A binder for this site on a phosphopantetheine-binding protein from Thermodesulfobacteriota faced a mixed surface, where acidic side chains that are costly to strip of water lay beside exposed hydrocarbon. All structures and binding effects described here were predicted by computation, and none was measured experimentally.

Target sequence: MDVFQGIRESLTEILDVDTEEITPETYLMRDLGAESIDQLELSVALNARFGIEINDDQLFLRTLRACLNEAAEHRGDAAVHLGERFPFLGRDRIGEVLATLDGGPVLKVKDLVAYTSWRLGTGR

Starting 71-residue minibinder: NDEDLSEEEQLALLLMLLAIRRRIKRRIRWLKKRKKRNGGGGENGEEIQAEIQALQIMLEILKRIIFRRFM

The target presented the acids E13, D16, E35, D38 and E41 alongside nonpolar I37, L40 and V44. The binder met them with two helices and its C-terminal residue. Each variant was built from and compared with the current lead, initially the starting design.

R21V, R29E and K63F altered three basic binder residues. R21 had formed salt bridges with target E35 and D38, R29 had paired with target D16, and both R21 and K63 had rested against target I37. The variant ranked far worse, with no reliable binding pose. Removing positive charge and adding an acid near target D16 probably spoiled the electrostatic match.

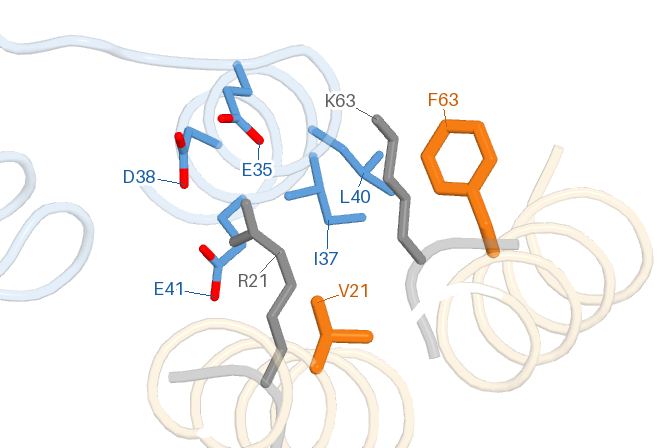
R21V and K63F near target E35, I37 and D38, with old side chains gray, new ones orange and target residues blue. Throughout, dashed lines are the polar contacts of just the one model drawn; a bond that most other predictions lack is treated as absent in the text.

L18F enlarged a first-helix leucine lying against target E41, while G42S and M58Q changed positions without steady contacts. The ranking was essentially unchanged, and the current lead stayed. F18 additionally reached target L40, but gains and losses among nearby polar contacts may have offset any benefit.

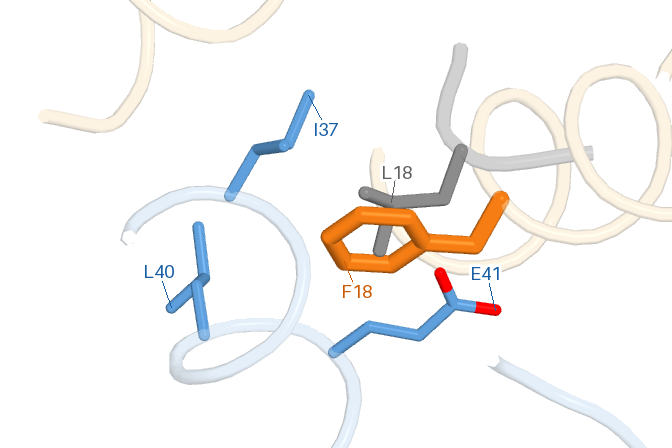
L18F beside target I37, L40 and E41.

L18F, again replacing the leucine at target E41, was next combined with F67R and R69N, at second-helix positions lacking steady contacts. This variant was predicted to improve binding and became the current lead. F18 covered target L40, E41 and V44, R67 grazed target S36 and I37, and binder K63 gained a salt bridge to target E35. Broader packing and the new ion pair may both have contributed.

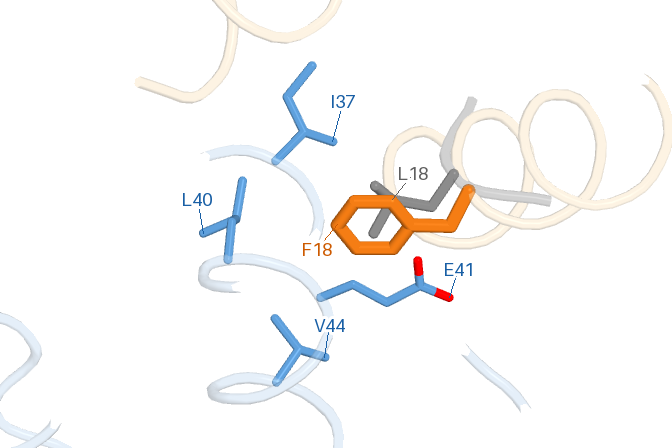
L18F with target L40, E41 and V44.

R26H, I66M and M71T replaced an arginine bonded to target D16 and the E13 backbone, an isoleucine against target I37, and a methionine spanning target S36, I37 and L40. Binding was predicted to weaken greatly. M66 preserved its contact, but H26 kept only a hydrogen bond to target D16 and T71 reached only target L40, suggesting losses in both charge pairing and nonpolar coverage.

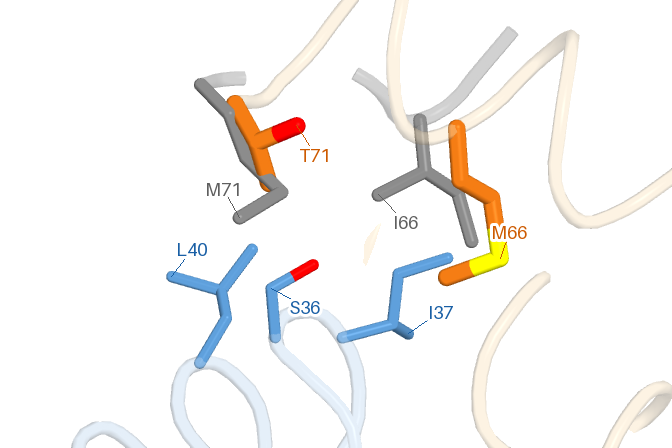
M71T and I66M near target S36, I37 and L40.

L11I changed a leucine brushing target V44, while R22A and K25I replaced the salt-bridge partners of target E41 and D38, respectively. The result ranked far worse and could not be placed confidently on the target. The likely cause was that neither alanine nor isoleucine can compensate a carboxylate.

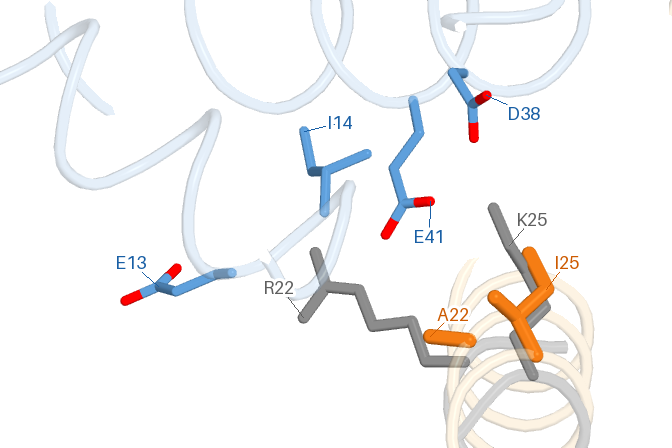
R22A and K25I laid onto the earlier pose, near target E13, D38 and E41.

L14F, R21K and R22Y affected binder contacts with target L40, the E35/D38 pair and E41, respectively. They were predicted to impair binding severely, and no dependable complex emerged. Lost charge at position 22 or crowding by two new rings could have been responsible, but the effects were not separable.

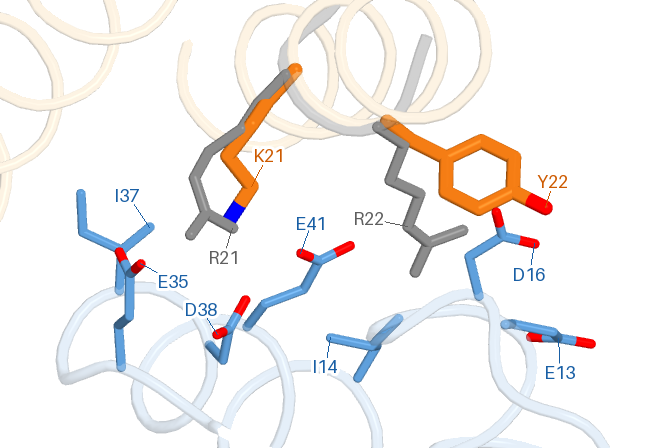
R21K and R22Y laid onto the earlier pose, near target E35, D38 and E41.

F18Y added a hydroxyl to the ring over target L40, E41 and V44. Alongside it, R21Y and R29S replaced the arginines serving target E35/D38 and D16. This combination ranked far worse, leaving the pose uncertain, plausibly because two cationic anchors disappeared at once.

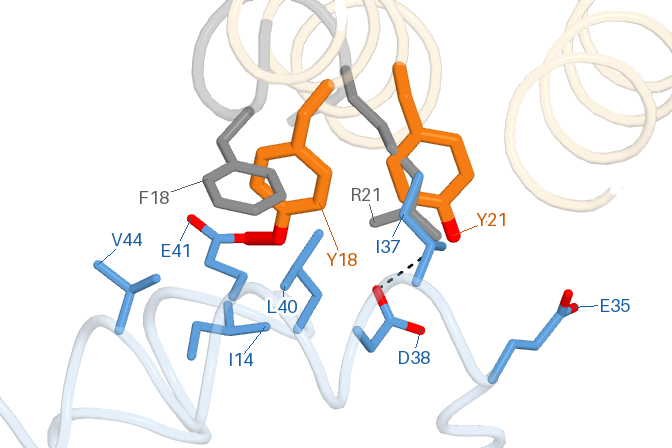
F18Y and R21Y among target E35, D38, L40, E41 and V44.

F18H put a more polar ring on the same patch, R29K shortened a partner of target D16, and I66W enlarged a residue against target I37. Predicted binding weakened sharply. Without a reliable pose, poorer hydrophobic packing and crowding by tryptophan remained only possibilities.

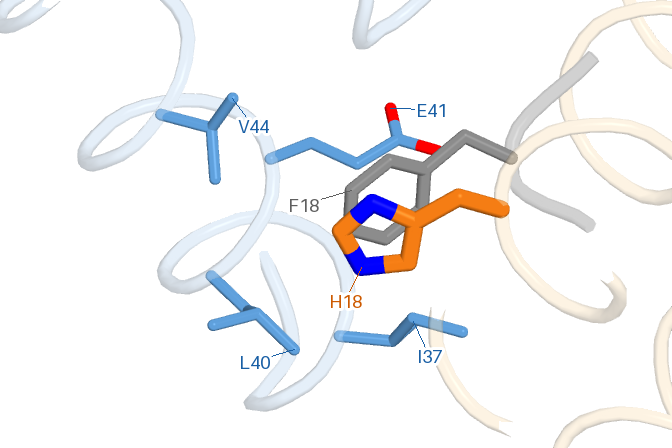
F18H facing target L40, E41 and V44.

N1S changed the free binder terminus, L11F the leucine skimming target V44, and R21K the arginine contacting target E35, I37 and D38. The variant ranked better, and all three mutations were carried forward. F11 settled against target V44 and K21 bridged target D38 and E41. Binder R22 and R29 gained salt bridges to target E13 and D18, respectively, while binder K25 lost its bridge to target D38. Fuller packing and redistributed charge pairs probably helped, and lysine at position 21 was evidently tolerated here.

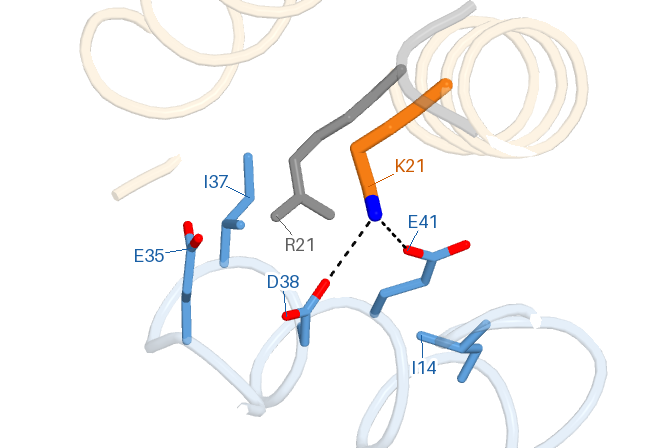
R21K near target E35, I37, D38 and E41.

F18H and K21N replaced the ring against target L40 and E41 and the lysine between target D38 and E41. The pair was predicted to impair binding greatly and yielded no trustworthy pose. Neutral asparagine cannot form salt bridges, and histidine may have suited the packing site poorly.

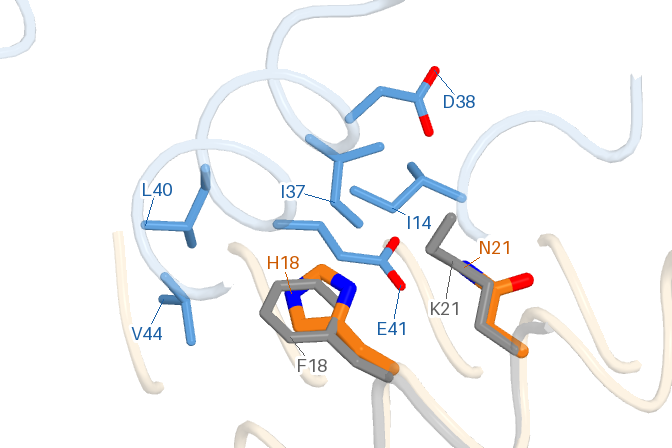
F18H and K21N laid onto the earlier pose, beside target D38, L40 and E41.

L14A, R26Q and F70Y altered residues that now only grazed target V44, D16 and L40, respectively. The variant ranked worse. Y70 kept its light contact, but A14 and Q26 disengaged, and binder R22 lost its salt bridge to target E13. These losses apparently outweighed new packing elsewhere against target N47 and I37.

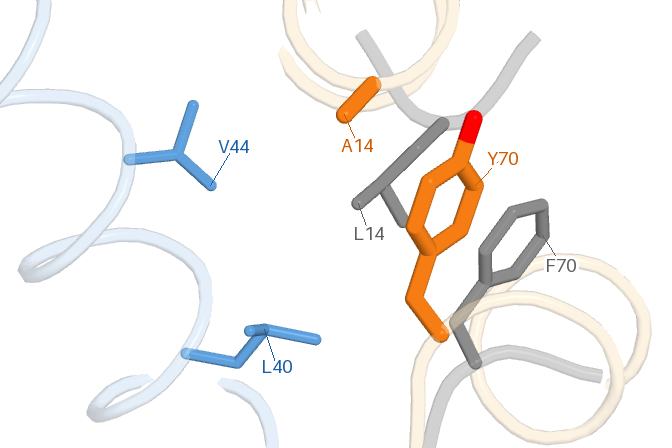
L14A and F70Y near target L40 and V44.

R67L replaced an arginine now paired with target E35, accompanied by S1N and G45S at noncontacting positions. Binding was predicted to weaken. L67 lay against target I37, which binder M71 ceased to cover, so a salt bridge seemed to have been traded for little net packing.

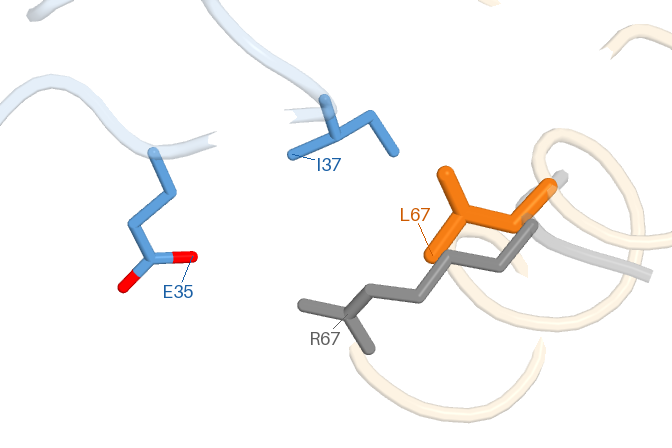
R67L beside target E35 and I37.

L15F and R26E changed binder residues lightly touching target V44 and D16, while R22V replaced the arginine bridging target E13 and E41. This set ranked worse. F15 reached target V44 and A48, but V22 retained only packing against target E13, and E26 brought a like charge near that acid. Salt bridges to target D38 and D18 also vanished, and the added nonpolar contact probably could not compensate.

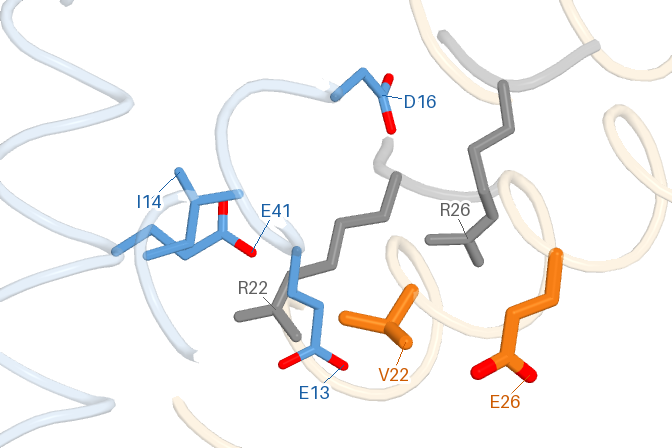
R22V and R26E near target E13, D16 and E41.

F11M, R22F and K25R replaced the ring on target V44, the bridge between target E13 and E41, and a lysine skimming target I14, L15 and D16. A large impairment of binding was predicted. Although R25 hydrogen-bonded to the target I14 backbone, M11 made no steady contact and F22 merely leaned on target E13. Losing both packing and ion pairs was the likely explanation.

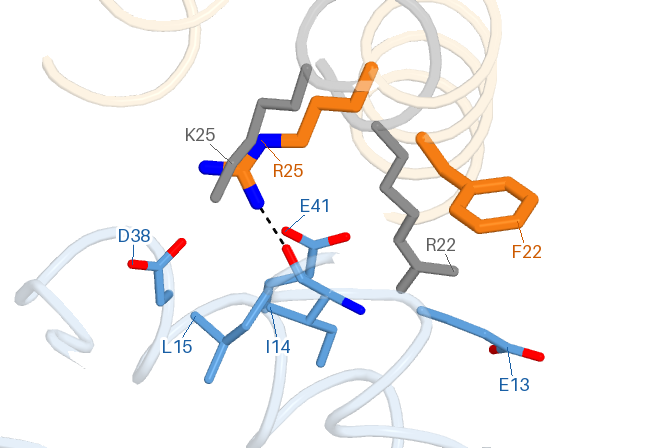
K25R and R22F with target E13, I14, L15 and E41.

F18M, K21R and F70Y changed the ring on target L40 and E41, the lysine at target D38 and E41, and a marginal contact with target L40. The variant ranked worse. M18 exchanged target L40 for V44, Y70 disengaged, and R21 added contacts with target E35 and I37. Reduced coverage of target L40 and lost salt bridges to target E13 and D18 may have outweighed the gains.

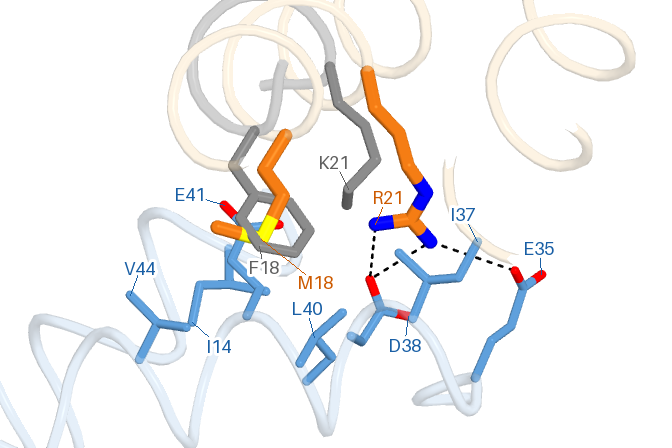
K21R and F18M among target E35, D38, L40, E41 and V44.

F18W enlarged the ring at target L40 and E41, R26H changed a faint contact with target D16, and K63L replaced the lysine against target I37. The design ranked far worse. It adopted a different pose, with W18 on target V44 and A48, L63 on target L40, E41 and V44, and H26 disengaged. Added bulk and reduced charge may have favored this shift.

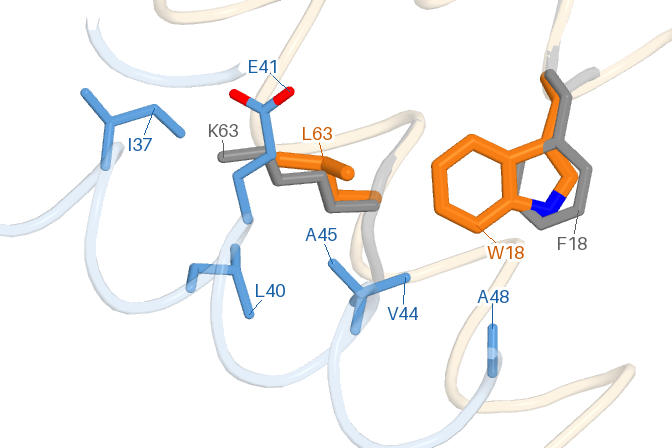
K63L and F18W near target L40, E41, V44 and A48, with the old binder laid onto the new pose.

R29N replaced an arginine paired with target D16 and D18, and K35L changed a first-helix lysine without steady contacts. Together they were predicted to strengthen binding and were retained. N29 hydrogen-bonded to target D16, and binder R26 regained a hydrogen bond to the target E13 backbone. Since two salt bridges were lost, the contacts did not fully explain the improvement.

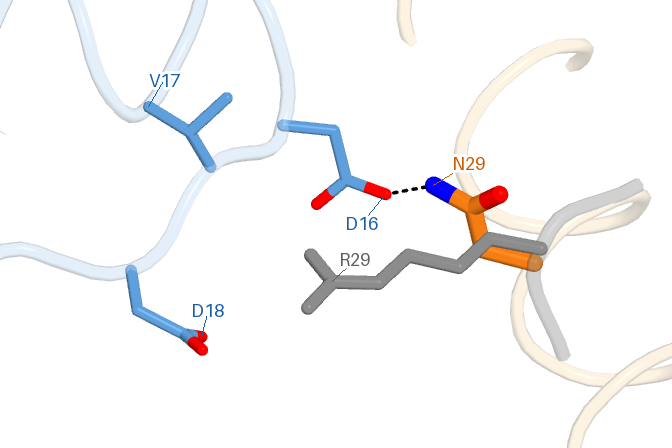
R29N beside target D16, V17 and D18.

This variant was the best overall and ranked far better than the start, with a confidently predicted interface. It carried N1S, L11F, L18F, R21K, R29N, K35L, F67R and R69N.

Final sequence: SDEDLSEEEQFALLLMLFAIKRRIKRRINWLKKRLKRNGGGGENGEEIQAEIQALQIMLEILKRIIRRNFM

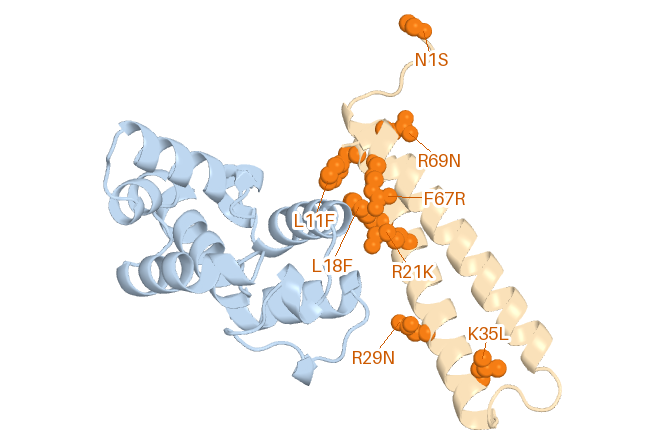
The final complex, with the target pale blue, the binder pale orange and side chains differing from the start as orange spheres.

The predictions favored a binder combining positive charge with well-fitted nonpolar side chains, although no mutation was tested alone. Binder K21 and R22 formed the charged center, pairing with target D38, E41 and E13, while binder K63 and R67 met target E35. Phenylalanines at binder positions 11 and 18 covered target V44 and L40, and binder I66 and M71 covered target I37. Near target D16, binder R26 bonded to the target backbone, and neutral, hydrogen-bonding asparagine sufficed at position 29. The predictions disfavored variants that neutralized binder positions 21 or 22, placed acids at 26 or 29, made 63 or 67 nonpolar in place of a basic residue, shortened M71, or exchanged F18 for histidine, tyrosine, methionine or tryptophan.